Engineer: The target is a DUF2190 family protein from Moraxellaceae, possibly a single domain of it: MANTTKSAIVAVTMLAMSELIGNRFVSAKGKQATADDPIFGIVPVDAKQGESVAVEILGVGIVESGGAIERGDKVGSDAQGCAVKSETGQFIALSSASGANEPVKVLLR

The starting binder is an antibody Fv, numbered sequentially along each chain: VH: QVQLKESGPGLVAPSQSLSITCTVSGLSLTKSQENWVRQPPGKGLEWLGMIYPNGTTAYNSTLKSRLSISKDNSKSQIFLKMNSLQTIDDARYYCVRITPSTGQERYWGQGTLVTVSA VL: QAVVTQESALTTSPGETVTLTCRSSTGAVTTGHWPNWVQEKPDHLFTGLIGATSNRNPGVPARFSGSLIGDKAALTITGAQTEDEAIYFCALRYSGQWVFGGGTKLTVL

Predicted structure:
Amino acid sequence: MANTTKSAIVAVTMLAMSELIGNRFVSAKGKQATADDPIFGIVPVDAKQGESVAVEILGVGIVESGGAIERGDKVGSDAQGCAVKSETGQFIALSSASGANEPVKVLLR
Amino acid sequence: QVQLKESGPGLVAPSQSLSITCTVSGLSLTKSQENWVRQPPGKGLEWLGMIYPNGTTAYNSTLKSRLSISKDNSKSQIFLKMNSLQTIDDARYYCVRITPSTGQERYWGQGTLVTVSA
Amino acid sequence: QAVVTQESALTTSPGETVTLTCRSSTGAVTTGHWPNWVQEKPDHLFTGLIGATSNRNPGVPARFSGSLIGDKAALTITGAQTEDEAIYFCALRYSGQWVFGGGTKLTVL
Repeated sequence: MANTTKSAIVAVTMLAMSELIGNRFVSAKGKQATADDPIFGIVPVDAKQGESVAVEILGVGIVESGGAIERGDKVGSDAQGCAVKSETGQFIALSSASGANEPVKVLLR
Repeated sequence: QVQLKESGPGLVAPSQSLSITCTVSGLSLTKSQENWVRQPPGKGLEWLGMIYPNGTTAYNSTLKSRLSISKDNSKSQIFLKMNSLQTIDDARYYCVRITPSTGQERYWGQGTLVTVSA
Repeated sequence: QAVVTQESALTTSPGETVTLTCRSSTGAVTTGHWPNWVQEKPDHLFTGLIGATSNRNPGVPARFSGSLIGDKAALTITGAQTEDEAIYFCALRYSGQWVFGGGTKLTVL
């Protein structure tokens, strides 16, 4: 039988340390992730600096693409917190994007 | 050359539905995001929604319950449907390629005027 | 809900440099908001000028440039011409949605 006792998404509350744009990666510093940041999770909605926001850290999340992505690609953040194909990416794409600014499912671990 | 042409009904009675077709040439809808924008007479622009290459849609949150966007890739057509029109919905409706991406051009159609009157 | 604010009107003269601004109610405008600029001329003729903050459409004159200045996106016309008299809209992207500013009427006398 499937693991019905676990949620597909686990989220934790974080204080936004900058404006956060929804459906993008966020760093553990509470700022929108850049290419050099370790990614903490996905912020699912916009947040102003100083607001508390739920950040998705485990499960399947939706993130805006920064370029073309194929299902199965490793993905990390670009400079805007969008998902891009990356050989060192932390996450696995579960759907495809034909270019930038498309919704992509990613497996957060 | 990329060309976007809107075709709509012109005049619509209150409470009726609006259907507008955008015919696209010079561009593949399997690789392009397309948007709908309107401009009421003498006023600014309002983004209505969009459709992604894979058919996923996004809508202006204030209008979402009344909007439906779809497309037919083989006919190079994008469709806007809006329900329950009122006179506040008078506007010129545009099919628009607005993309944040640096590698793609931004294009606007000529727009089609829609008037809601009894 | 985000509000995008522009000057309602500006006046310049041929040959002068004029800068139009685009402000976000959510905080500073960043490249992650993907600032876009569009020109409206009579009769309802819309021409896309700039996307991704500073990326000029092919065929748009080089006198048009886009940037971030302070907390705002900016459109600068260096050496304005009488044909630049128009309404200029900016658009900012938030969580997959576009929000337009109210437009700036530029008069060139």

Where does it sit?

Analyst: The heavy chain meets the target's stretch from Ala100 to Pro103. The light chain also reaches Asn101, and spreads across the target's Glu19, Ile21, Gly22, Arg24, Asp46, Glu64 and Gln80. Every structure and outcome here comes from computer prediction, with nothing measured in a laboratory.

Engineer: What does heavy-chain Y52W, in CDR-H2, do?

Analyst: It is predicted to bind much more tightly and becomes the incumbent. Tryptophan keeps tyrosine's packing against the target's Glu102 and Pro103 and adds a hydrogen bond to the Asn101 backbone. Neighbouring contacts shift, with heavy-chain Gln104 now bonding to Asn101. A broader ring carrying an NH donor seems to suit this patch.

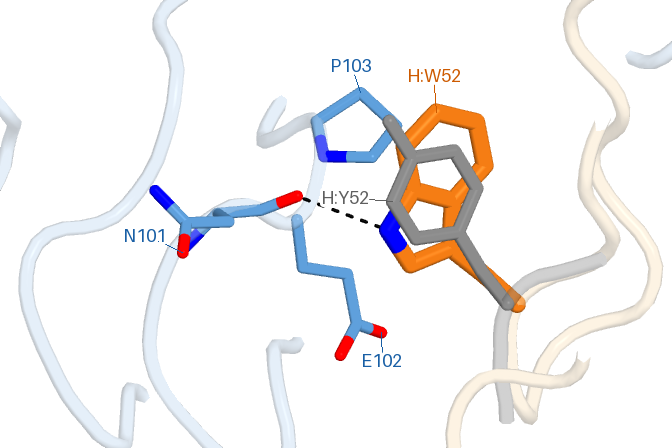
Heavy-chain Y52W beside target Asn101, Glu102 and Pro103, with the old side chain gray, the new one orange and target residues blue. Only one of the repeated predictions is pictured each time, with dashes for its possible hydrogen bonds; the description keeps to bonds found in a majority of the models.

Engineer: And heavy-chain Q33Y, in CDR-H1?

Analyst: That is expected to reduce affinity sharply. Glutamine hydrogen-bonds to the target's Ala100 backbone, whereas tyrosine bonds to Ser98 and Glu102 and rests against Glu102. Heavy-chain Gln104 and light-chain Arg93 each lose a contact with Asn101, so the ring may unsettle its neighbours here.

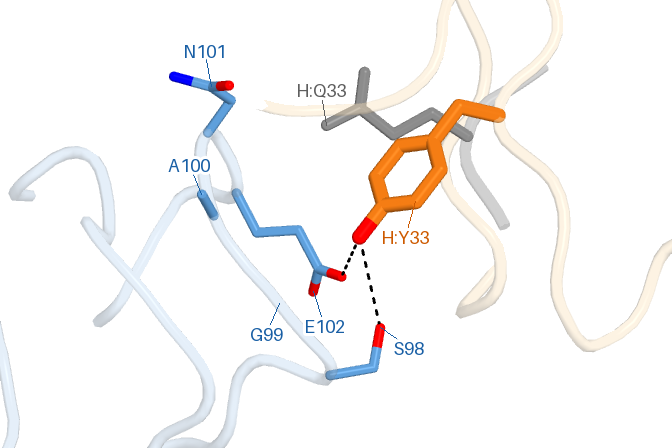
Heavy-chain Q33Y with target residues Ser98 through Glu102.

Engineer: What about heavy-chain Q33N?

Analyst: It is predicted to bind far more weakly. Asparagine, one carbon shorter, gives up the Ala100 bond and finds no stable partner. Light-chain Trp34 also comes off the target's Ala100, and heavy-chain Gln104 off Asn101, suggesting a wider disturbance.

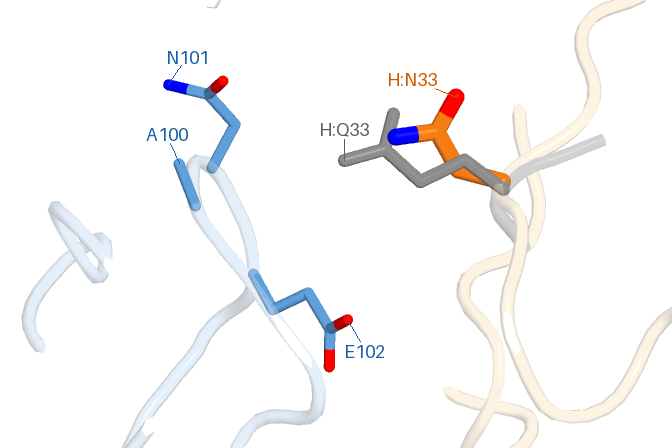
Heavy-chain Q33N with target Ala100, Asn101 and Glu102.

Engineer: How does light-chain H33Y fare in CDR-L1?

Analyst: Predicted binding is much weaker. Histidine hydrogen-bonds to the target's Glu19 while lying against Ile21. The tyrosine variant cannot be placed reliably, so poor fit of the longer side chain is only a guess.

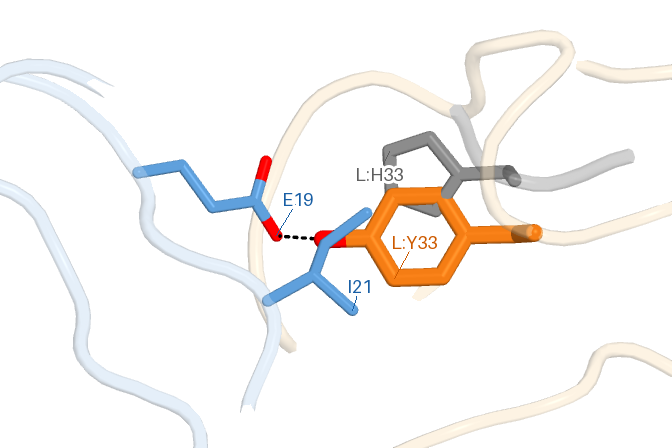
Light-chain H33Y with target Glu19 and Ile21.

Engineer: And light-chain G96L, in CDR-L3?

Analyst: This edit is expected to enhance affinity, and it joins the incumbent. Glycine makes no lasting contact, while leucine nestles against the target's Asn23 and Glu64. Filling that space probably outweighs the loss of heavy-chain Gln104's bond to Asn101.

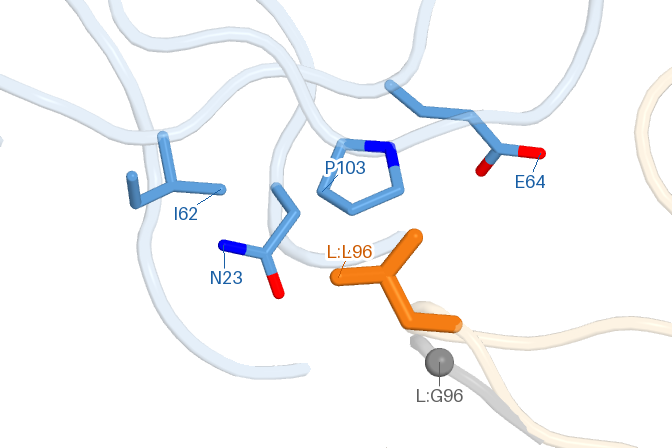
Light-chain G96L with target Asn23, Ile62, Glu64 and Pro103.

Engineer: What happens with heavy-chain Q33S?

Analyst: Predicted affinity is about unchanged, so the incumbent stays. Serine drops the bond to the target's Ala100 and only brushes Glu102. That bond therefore looks dispensable, at least with light-chain Leu96 present, and may not account for the asparagine result.

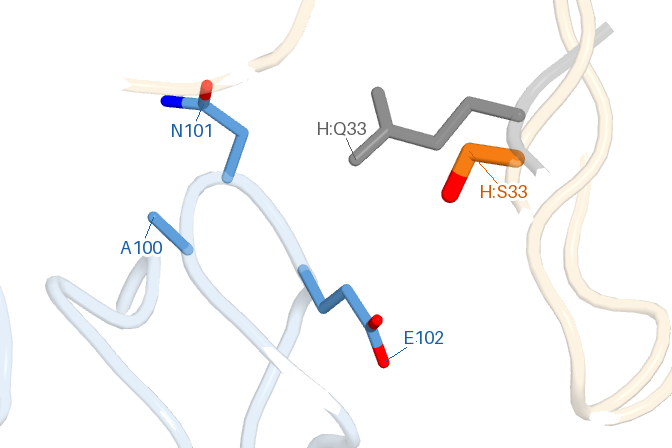
Heavy-chain Q33S with target Ala100, Asn101 and Glu102.

Engineer: What about light-chain W34Y/Y94L, spanning CDR-L1 and CDR-L3?

Analyst: The pair is predicted to bind more weakly. Tyr34 sits against the target's Asn101 as tryptophan does, and Leu94, like tyrosine, only grazes Glu19, Ile21 and Asp46. Both side chains shrink, but the contacts offer little explanation, and neither edit can be blamed alone.

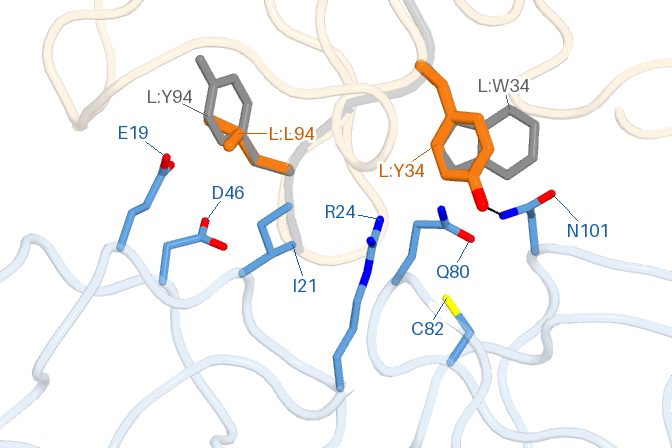
Light-chain W34Y/Y94L with target residues including Glu19, Ile21, Asp46 and Asn101.

Engineer: And heavy-chain P100V, in CDR-H3?

Analyst: Expected affinity holds roughly level, and the edit is not kept. Proline leans on the target's Asn101, which valine scarcely reaches. That packing apparently contributes little.

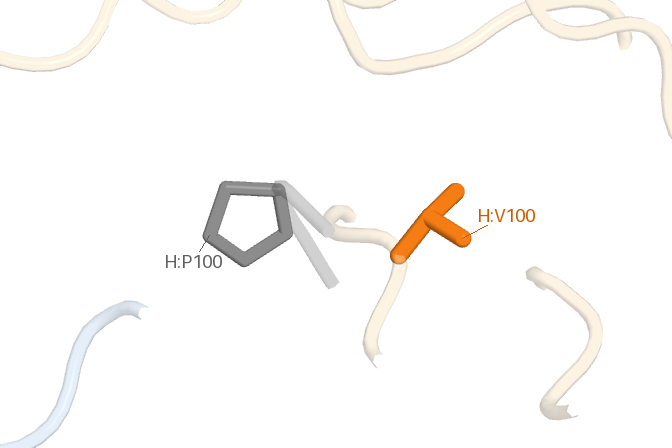
Heavy-chain P100V, with the old binder laid onto the new pose and no target residue close enough to draw.

Engineer: What does light-chain T26I do in CDR-L1?

Analyst: It is expected to reduce affinity. Isoleucine preserves threonine's packing against the target's Glu19 and Lys48 but has no hydroxyl to bond with Glu19. A purely hydrophobic group may be a poor match for these charged residues.

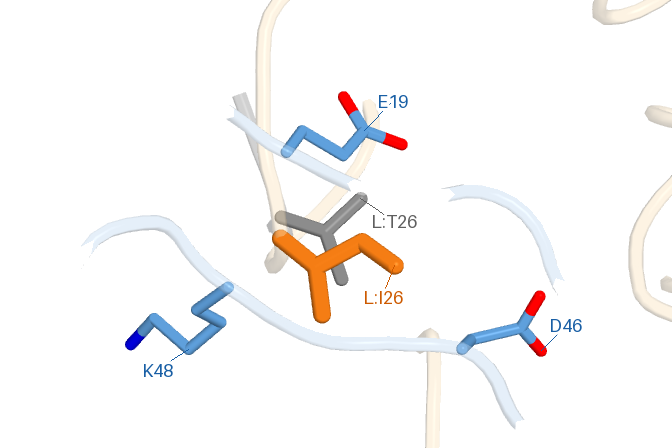
Light-chain T26I with target Glu19, Asp46 and Lys48.

Engineer: And light-chain R93P, in CDR-L3?

Analyst: The variant is predicted to bind far more weakly. Arginine forms a salt bridge with the target's Glu64 and a hydrogen bond to the Asn101 backbone, and proline supplies neither. Light-chain Thr31 also loses its bond to the target's Gln80. The missing charge is a likely cause, though proline may distort the loop too.

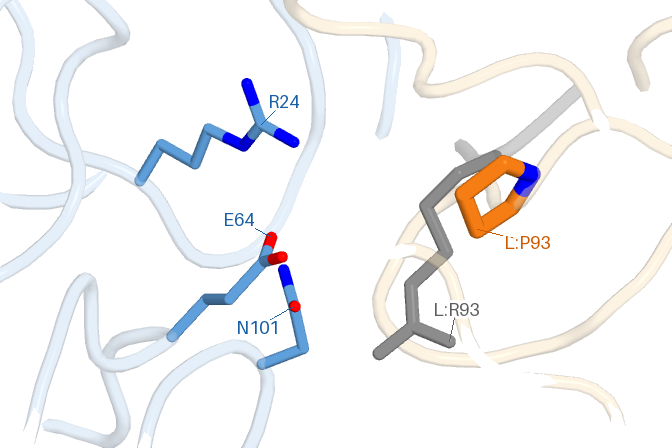
Light-chain R93P with target Arg24, Glu64 and Asn101.

Engineer: How about light-chain H33R?

Analyst: A large drop in affinity is predicted. Arginine trades histidine's hydrogen bond for salt bridges with the target's Glu19 and Asp46 and stays against Ile21, while light-chain Thr26 loses its packing on Glu19. Those contacts hardly explain the drop. Together with the tyrosine trial, it suggests that histidine's compact shape matters.

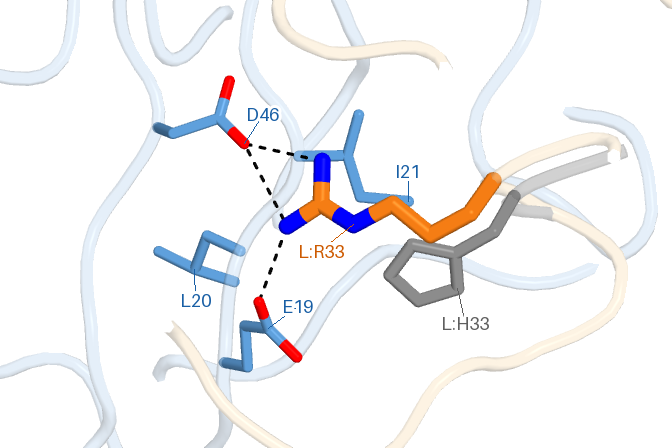
Light-chain H33R with target Glu19, Leu20, Ile21 and Asp46.

Engineer: What comes of light-chain Y94H?

Analyst: It is predicted to bind more weakly. Where tyrosine only skims the surface, histidine lies against the target's Asp46 and hydrogen-bonds to it. However, the backbone of light-chain Ser95 loses its own bond to Asp46, so the new contact may simply displace a better one.

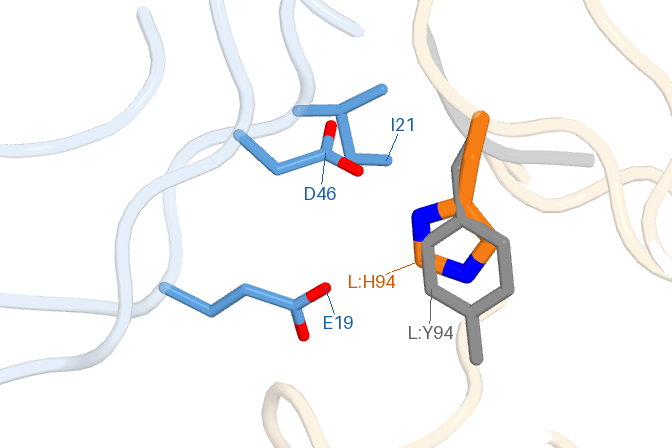
Light-chain Y94H with target Glu19, Ile21 and Asp46.

Engineer: And light-chain G27R, in CDR-L1?

Analyst: Expected affinity falls steeply. Glycine lies at the fringe of the target's Glu19, yet arginine makes no lasting contact, and light-chain Ser95 again loses its Asp46 bond. The loop may need glycine's flexibility, although the contacts cannot establish that.

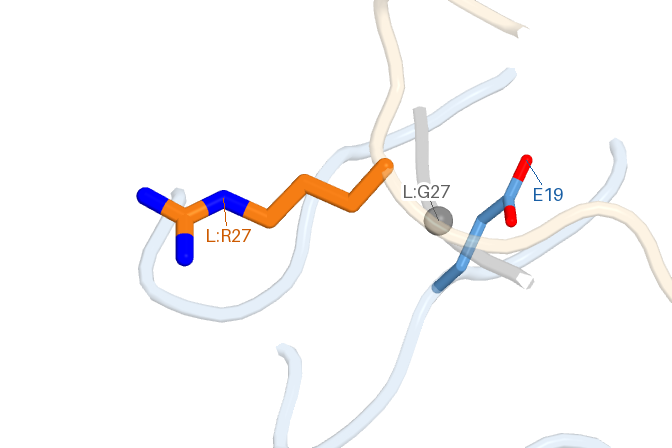
Light-chain G27R with target Glu19.

Engineer: What about heavy-chain W52K with light-chain G32I?

Analyst: Together they are predicted to bind much more weakly. The edits remove the ring that covers the target's Glu102 and Pro103, and add a branched side chain where glycine's backbone bonds to the target's Arg24. Either could be costly, but no dependable binding arrangement emerges and their effects cannot be separated.

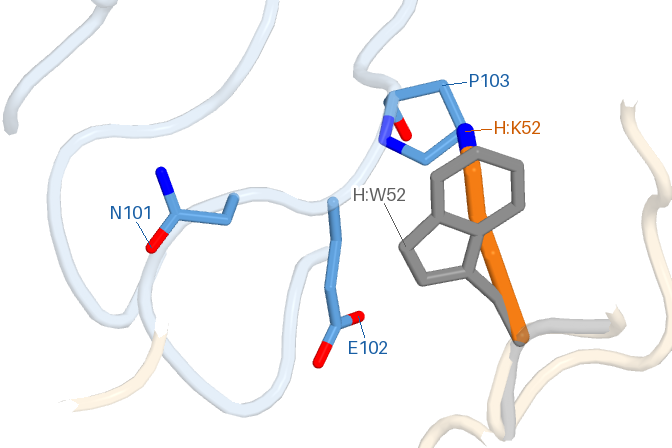
Heavy-chain W52K with target Asn101, Glu102 and Pro103, the variant laid onto the earlier design's pose.

Engineer: And light-chain Y94D/S95G?

Analyst: That pair is expected to reduce affinity greatly. Asp94 replaces a lightly touching ring with a negative charge near the target's Asp46. Gly95 gives up serine's packing on Gly22 and its bonds to Asn23 and Asp46. Light-chain Thr26 also leaves Glu19. Repulsion and lost anchoring are both plausible, in unknown proportions.

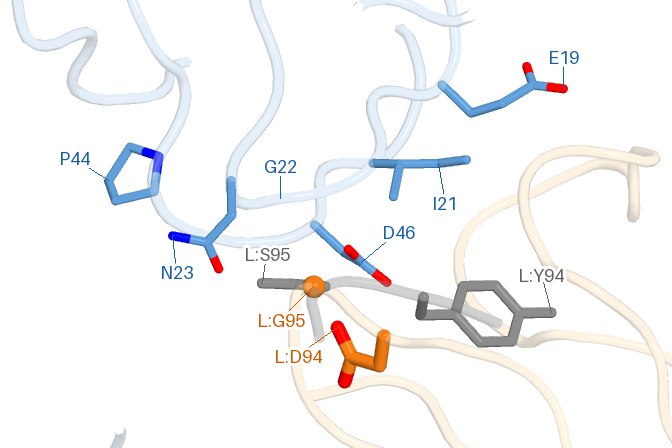
Light-chain Y94D/S95G with target Glu19, Ile21, Gly22, Asn23, Pro44 and Asp46.

Engineer: What happens with heavy-chain Q33Y and light-chain T26H?

Analyst: The combination is predicted to bind more tightly and becomes the incumbent. In place of glutamine's Ala100 bond, Tyr33 bonds to the target's Gly99 and Ala100 backbones and to Glu102, and packs against Ala100 and Glu102. Heavy-chain Gln104 regains its bond to Asn101. His26 lacks threonine's bond to the target's Glu19 but still rests on Glu19 and Lys48. Q33Y fares badly in its earlier trial, without light-chain His26 or Leu96, so context appears to matter, and neither edit earns the credit alone.

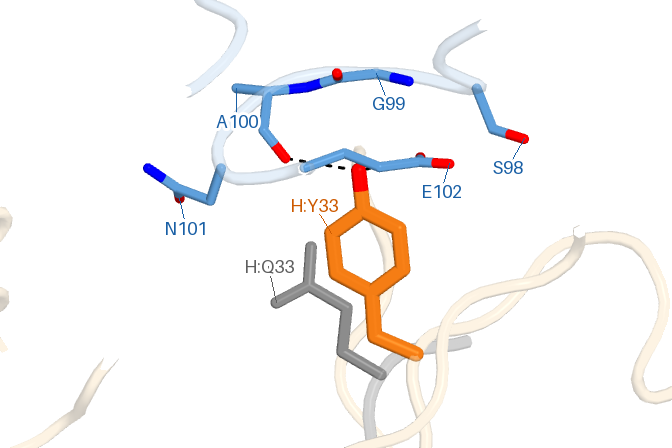
Heavy-chain Q33Y with target residues Ser98 through Glu102.

Engineer: Which design is best overall?

Analyst: This incumbent, carrying heavy-chain Q33Y/Y52W and light-chain T26H/G96L. It is predicted to bind far more tightly than the start, with a confidently modelled interface. Its sequence is: VH: QVQLKESGPGLVAPSQSLSITCTVSGLSLTKSYENWVRQPPGKGLEWLGMIWPNGTTAYNSTLKSRLSISKDNSKSQIFLKMNSLQTIDDARYYCVRITPSTGQERYWGQGTLVTVSA VL: QAVVTQESALTTSPGETVTLTCRSSHGAVTTGHWPNWVQEKPDHLFTGLIGATSNRNPGVPARFSGSLIGDKAALTITGAQTEDEAIYFCALRYSLQWVFGGGTKLTVL

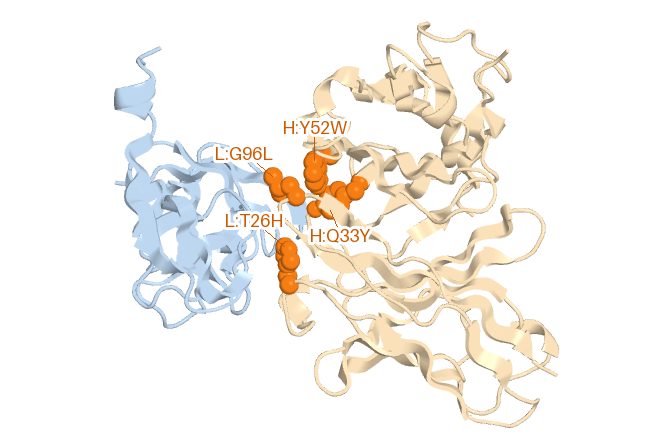
The whole final complex, with the target pale blue, the binder pale orange and side chains that differ from the start as orange spheres.

Engineer: So what does this target want from a binder?

Analyst: On the heavy chain, the predictions favor a broad aromatic donor, Trp52, over the target's Asn101 to Pro103. Heavy-chain Tyr33 fits beside the target's Gly99, Ala100 and Glu102, but is supported only alongside light-chain His26 and Leu96.

On the light chain, they favor positively charged Arg93 opposite the target's Glu64, hydrophobic Leu96 against Asn23 and Glu64, and compact, polar His33 at Glu19 and Ile21. They also favor keeping light-chain Gly27, Tyr94 and, less certainly, Ser95, with a polar residue at position 26.

They argue against longer side chains at light-chain 33, proline at 93, asparagine at heavy-chain 33 and, tentatively, a negative charge near the target's Asp46. Even beside the target's acidic residues, adding arginine does not ensure tighter predicted binding, so shape appears to matter as well as charge.